The target is ribosomal RNA small subunit methyltransferase E from Campylobacterota.

Target sequence: MQFYYHQKSGSKNLTIDGQTYKHIFKIRRVDKNQKLNFRNLNDNLLYSYQIEDIGKNNATLLLIDTIKTNIKPKPYIHIAWCIIDPKDIYRYIAILNQLSVDKLSFVYCAYSQKNYKIDRDKIEKLLINSCCQCGRIDKMKIEQFDSTRLFLDSYQDSYILNFSSNTILNHKDTIKTILVGCEGGLHKDEINMFKTDKIVGLKNQNILTSQTAVVTVASILSN

Starting minibinder: GSSFFSDLTKEQLEALLDVVEDALDNIEEQGELNGLSDEDIQFLEDAYEDIYSEIRAVLEANS

All structures and outcomes here are computed predictions, and none has been confirmed by experiment.

## Mutant 1: V19P

Val19, in the binder's first helix, rests against the target's Ile95 and Gln98. With proline there, the mutant ranks worse than its parent, the starting design. Pro19 makes a backbone hydrogen bond to Gln98, but binder Leu8 and Leu16 lose target Thr216 and Val215. Proline lacks the amide hydrogen that a helix needs, so it probably distorts this stretch.

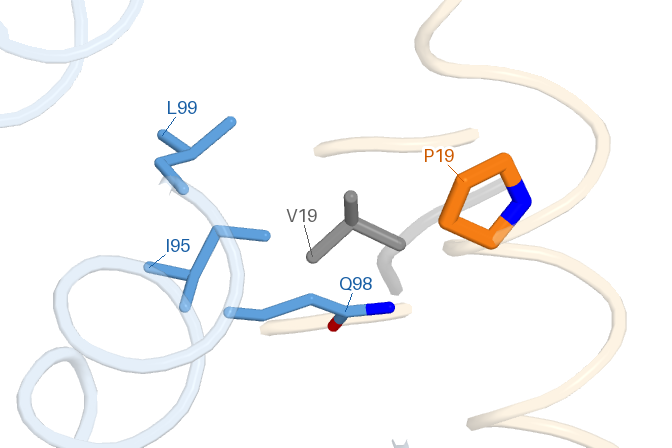
V19P near target Ile95, Gln98 and Leu99, with the old side chain gray, the new one orange and the target's residues blue. These views use one predicted model apiece and draw its polar contacts as dashes; only those that persist from model to model count as bonds in the text.

## Mutant 2: A47F

Ala47, in the binder's second helix, touches target Arg91. The mutant is far less likely to bind, by the model, which cannot place it reliably on the target. A plausible reason is that the helix lies too close here to admit a phenyl ring.

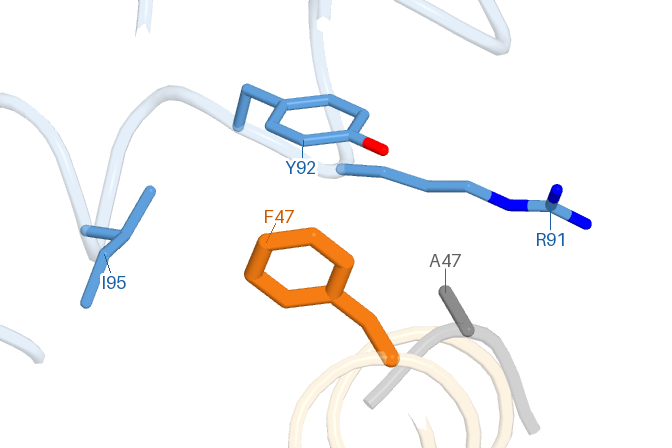
A47F with target Arg91, Tyr92 and Ile95.

## Mutant 3: I51P

One turn further along, binder Ile51 leans on target Tyr92. This replacement ranks far worse and yields no dependable complex. Proline probably disrupts the second helix, costing more than one side-chain contact.

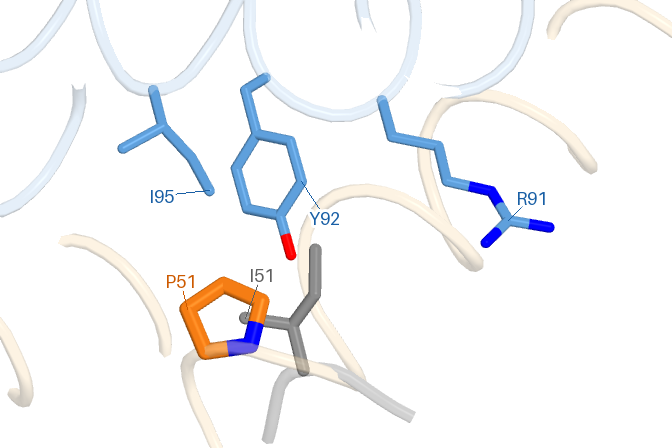
I51P with target Arg91, Tyr92 and Ile95.

## Mutant 4: S6T, Y48S, I51V

In the parent, Ser6 in the opening loop hydrogen-bonds to target Asn204, Tyr48 grazes Arg91 and Ala94, and Ile51 meets Tyr92. Together the replacements rank far worse. Thr6 and Val51 preserve the old contacts, while Ser48 finds no lasting partner and binder Val20 loses target Ile95. Shrinking two side chains may loosen the support between the helices, but no replacement can be blamed individually.

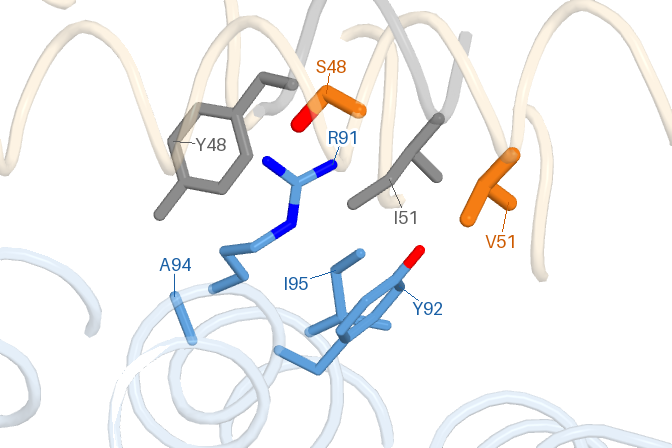
Y48S and I51V with target Arg91, Tyr92, Ala94 and Ile95.

## Mutant 5: F4M

Phe4, in the binder's opening loop, lies against target Thr212. Methionine makes the design more likely to bind, by the model, and this mutant becomes the parent. Met4 touches the same threonine, so the contacts do not explain the gain.

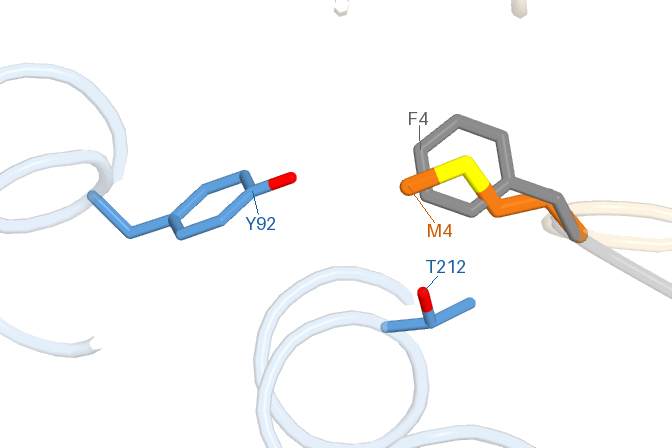
F4M with target Tyr92 and Thr212.

## Mutant 6: I51T

Binder Ile51, against target Tyr92, now becomes a similarly branched but polar residue. The ranking is about the same, and the parent stays. Thr51 trades the tyrosine contact for a hydrogen bond to target Arg91. The position apparently tolerates some polarity, which suggests that proline's problem lies in the backbone.

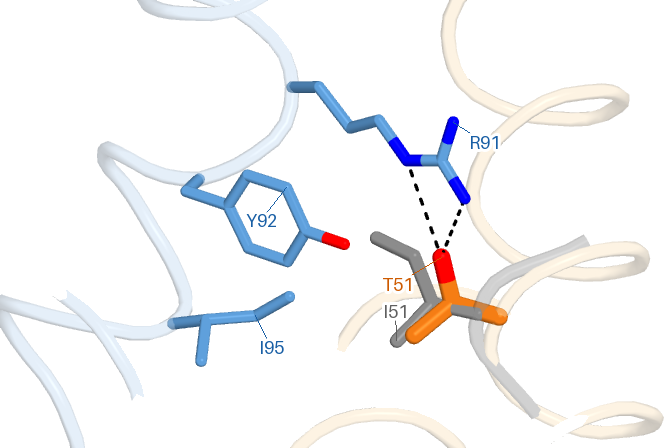
I51T with target Arg91, Tyr92 and Ile95.

## Mutant 7: D22F

Asp22, in the binder's first helix, hydrogen-bonds to target Gln98 and, through its backbone, to Gln133. The mutant ranks worse. Phe22 lies against Gln133 and Cys134 but makes neither bond, so nonpolar contact seems a poor exchange beside these glutamines.

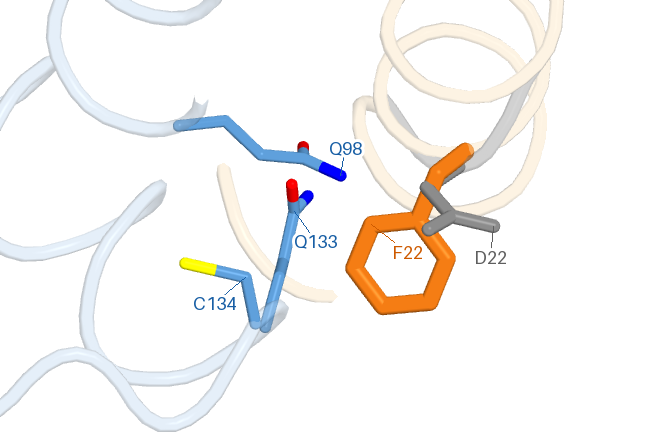
D22F with target Gln98, Gln133 and Cys134.

## Mutant 8: V19A, N34D, F43Y

The parent's Val19 touches target Ile95 and Gln98, Asn34 at the end of the first helix touches Ile128 and Asn129, and Phe43 in the second touches Lys87 and Arg91. By the model, this mutant is far less likely to bind. Tyr43 keeps its partners and adds a hydrogen bond to the Lys87 backbone, but Ala19 shifts to target Leu99 and Asp34 to target Gln19. Binder Glu29 also loses target His23. The first helix seems to sit differently, though the cause is not isolated.

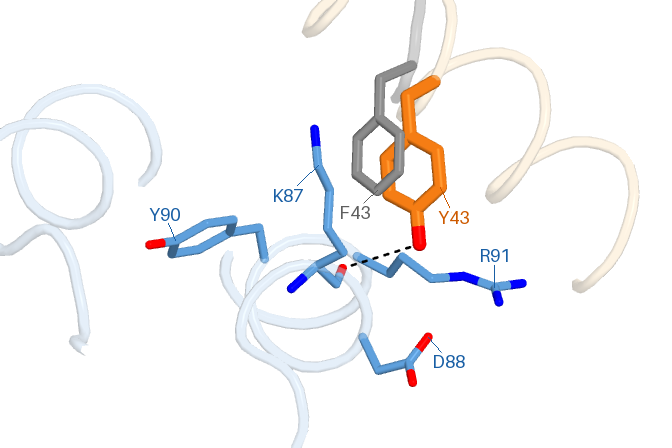
F43Y with target Lys87, Asp88, Tyr90 and Arg91.

## Mutant 9: V19I, Q30M, L36H

Binder Val19 contacts target Ile95 and Gln98, Gln30 in the first helix contacts Gln133, and Leu36 in the loop between the helices contacts Leu126. The combination ranks far worse. No reliable complex emerges, leaving no contacts to interpret. Polar histidine may suit Leu126 poorly, but the other replacements could matter as much.

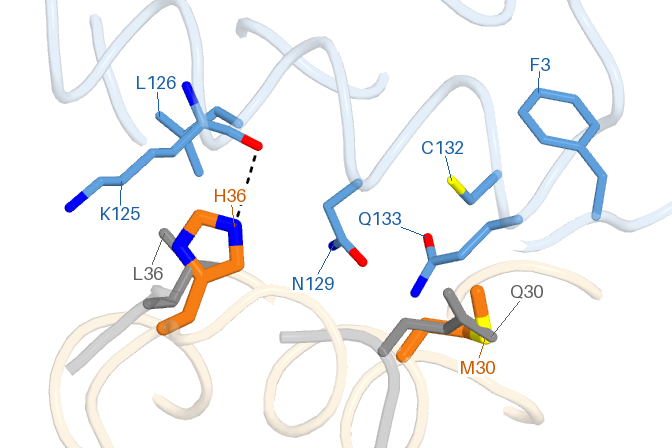
Q30M and L36H with target Lys125, Leu126, Asn129, Cys132 and Gln133.

## Mutant 10: E29D

Glu29, in the binder's first helix, hydrogen-bonds to target His23 and forms a salt bridge with Arg28. Shortening it leaves the ranking essentially unchanged, and the parent is kept. Asp29 maintains both interactions, suggesting that the carboxylate matters more than its reach.

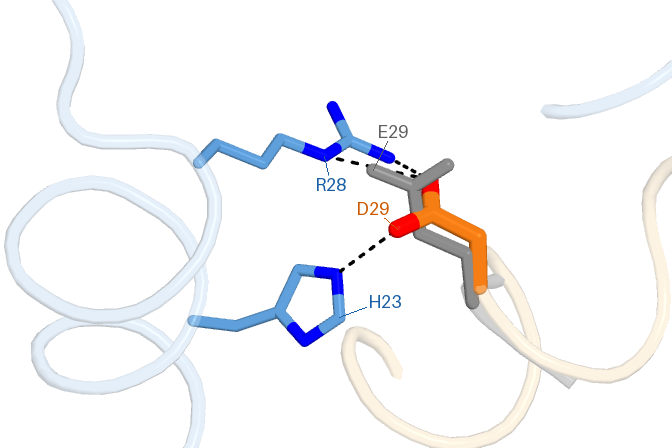
E29D with target His23 and Arg28.

## Mutant 11: F43M

Binder Phe43 sits against target Lys87 and Arg91. The methionine mutant ranks better and becomes the parent. Met43 gives up Lys87, keeps Arg91 and reaches Tyr90 and Leu126, while binder Leu16 gains target Leu99. A flexible nonpolar chain probably fits among these residues more easily than a rigid ring.

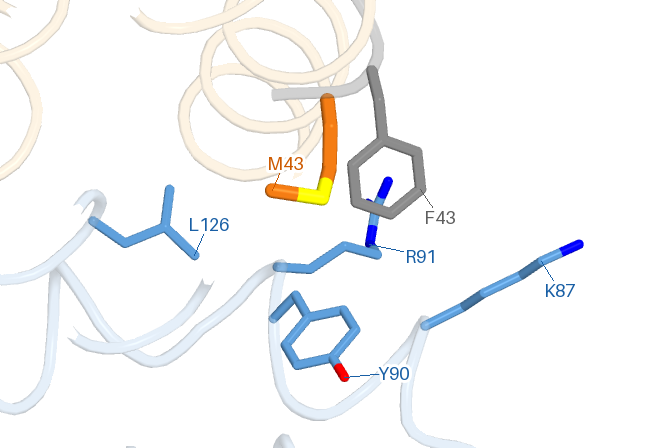
F43M with target Lys87, Tyr90, Arg91 and Leu126.

## Mutant 12: D40E

Asp40, in the binder's second helix, forms a salt bridge with target Lys122. The mutant is about as likely to bind, by the model, and is not carried forward. Glu40 still touches Lys122 but pairs its charge with Lys125. With neighboring lysines available, either acid seems to find a partner.

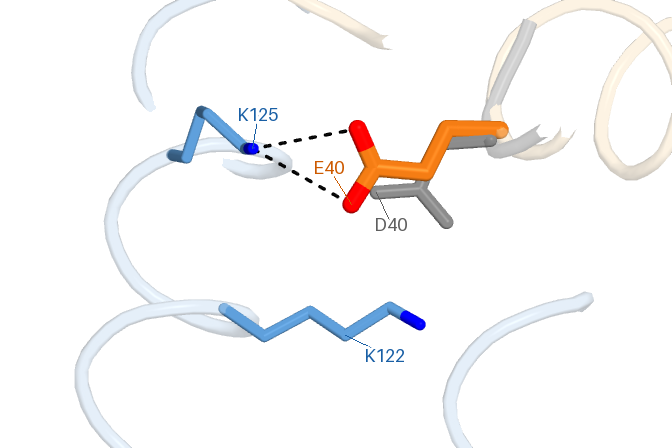
D40E with target Lys122 and Lys125.

## Mutant 13: Q30E

Binder Gln30 now rests against target Cys132 and Gln133. Its acidic counterpart ranks level with the parent, which is retained. Glu30 keeps only the Gln133 contact and gains no salt bridge, so the charge appears tolerated without adding anything.

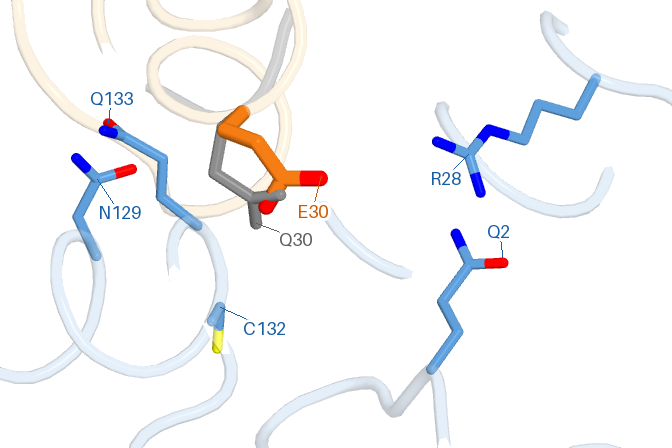
Q30E with target Arg28, Asn129, Cys132 and Gln133.

## Mutant 14: L16I, Q30M, L36A

In the parent's first helix, Leu16 touches target Leu99 and Val215, and Gln30 touches Cys132 and Gln133; Leu36 lies across Lys125, Leu126 and Asn129. The mutant ranks far worse. Met30 holds its contacts, but Ile16 moves to Ser219 and Ala36 only brushes Asn129. Losing the packing of both leucines is a likely cause, although neither is tested alone.

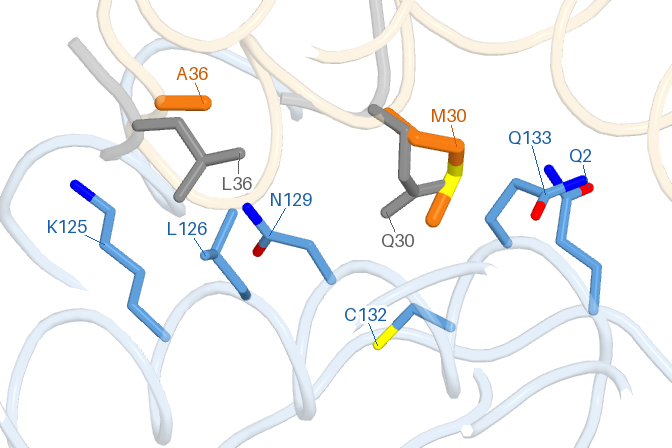
Q30M and L36A with target Lys125, Leu126, Asn129, Cys132 and Gln133.

## Mutant 15: S2E, M4Y, D7E

These replacements all fall in the binder's opening loop. Ser2 has no stable partner, Met4 touches target Thr212, and Asp7 touches Leu202 and hydrogen-bonds to the backbone of Lys203 and Asn204. The model finds the mutant more likely to bind, making it the new parent.

Glu2 hydrogen-bonds to target Asn206, and Tyr4 nestles among Leu202, Leu208, Thr212, Ala213 and Thr216. Glu7 retains the backbone bonds and also lies along Lys203 and Asn204. The ring's fit in this largely nonpolar pocket is an attractive explanation, but the credit belongs to the set.

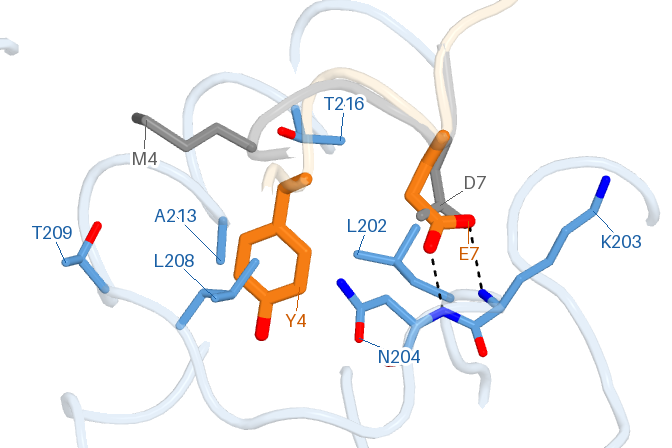
M4Y and D7E with target Leu202, Lys203, Asn204, Leu208, Ala213 and Thr216.

## Mutant 16: E32K

Glu32, late in the binder's first helix, only skims target Gln19 and Ile27. Reversing its charge ranks worse. Lys32 still grazes Gln19, but binder Asn26 loses its hydrogen bond to the backbone of target Gln133, and binder Asn34 loses Cys132. The effect may be an indirect shift of the helix, since the residue's own contacts explain little.

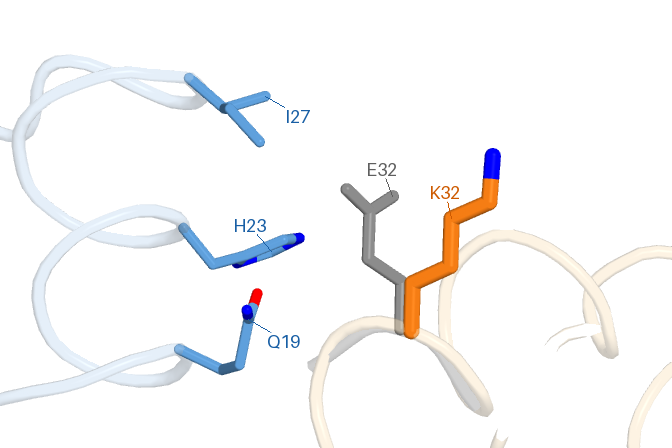
E32K with target Gln19, His23 and Ile27.

## The final design

Mutant 15 is the best overall, carrying S2E, F4Y (by way of methionine), D7E and F43M. It ranks far better than the starting design, and its interface is predicted with confidence.

Final sequence: GESYFSELTKEQLEALLDVVEDALDNIEEQGELNGLSDEDIQMLEDAYEDIYSEIRAVLEANS

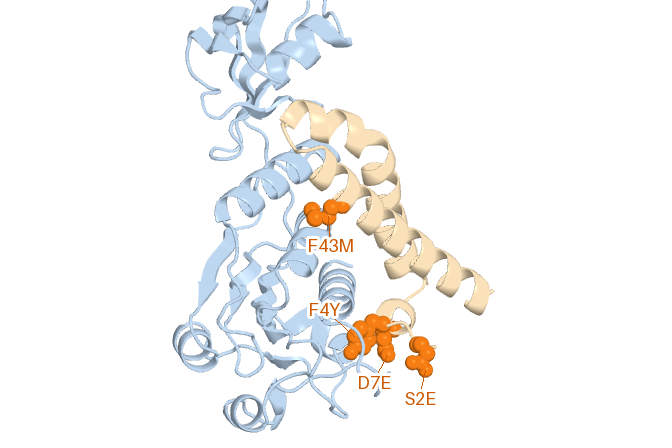
The final complex, with the target pale blue, the binder pale orange and side chains that differ from the start as orange spheres.

## What the predictions favor

In the opening loop, the predictions favor tyrosine at binder position 4, against target Leu202, Leu208 and Thr212, together with glutamates at 2 and 7 that hydrogen-bond to Asn206 and the backbone of Lys203 and Asn204. Nonpolar binder residues Phe5, Leu8, Leu16 and Val19 cover the surface running from target Thr212 and Val215 to Ile95 and Leu99.

Further along, the favored binder is polar at 22, 26 and 34, near target Gln98, Gln133 and Asn129. Either acid serves at 29, facing His23 and Arg28, and at 40, facing Lys122 and Lys125. Around target Leu126, the best design keeps Leu36 and Leu44 and adds flexible Met43. Position 47 appears to need a small side chain beside Arg91, while 51 accepts isoleucine or threonine.

The predictions argue against proline at helical positions 19 and 51, phenylalanine at 22 or 47, and lysine at 32. Replacing Leu16, Asn34, Leu36 or Tyr48 also looks risky, though that evidence comes only from mutants with several replacements.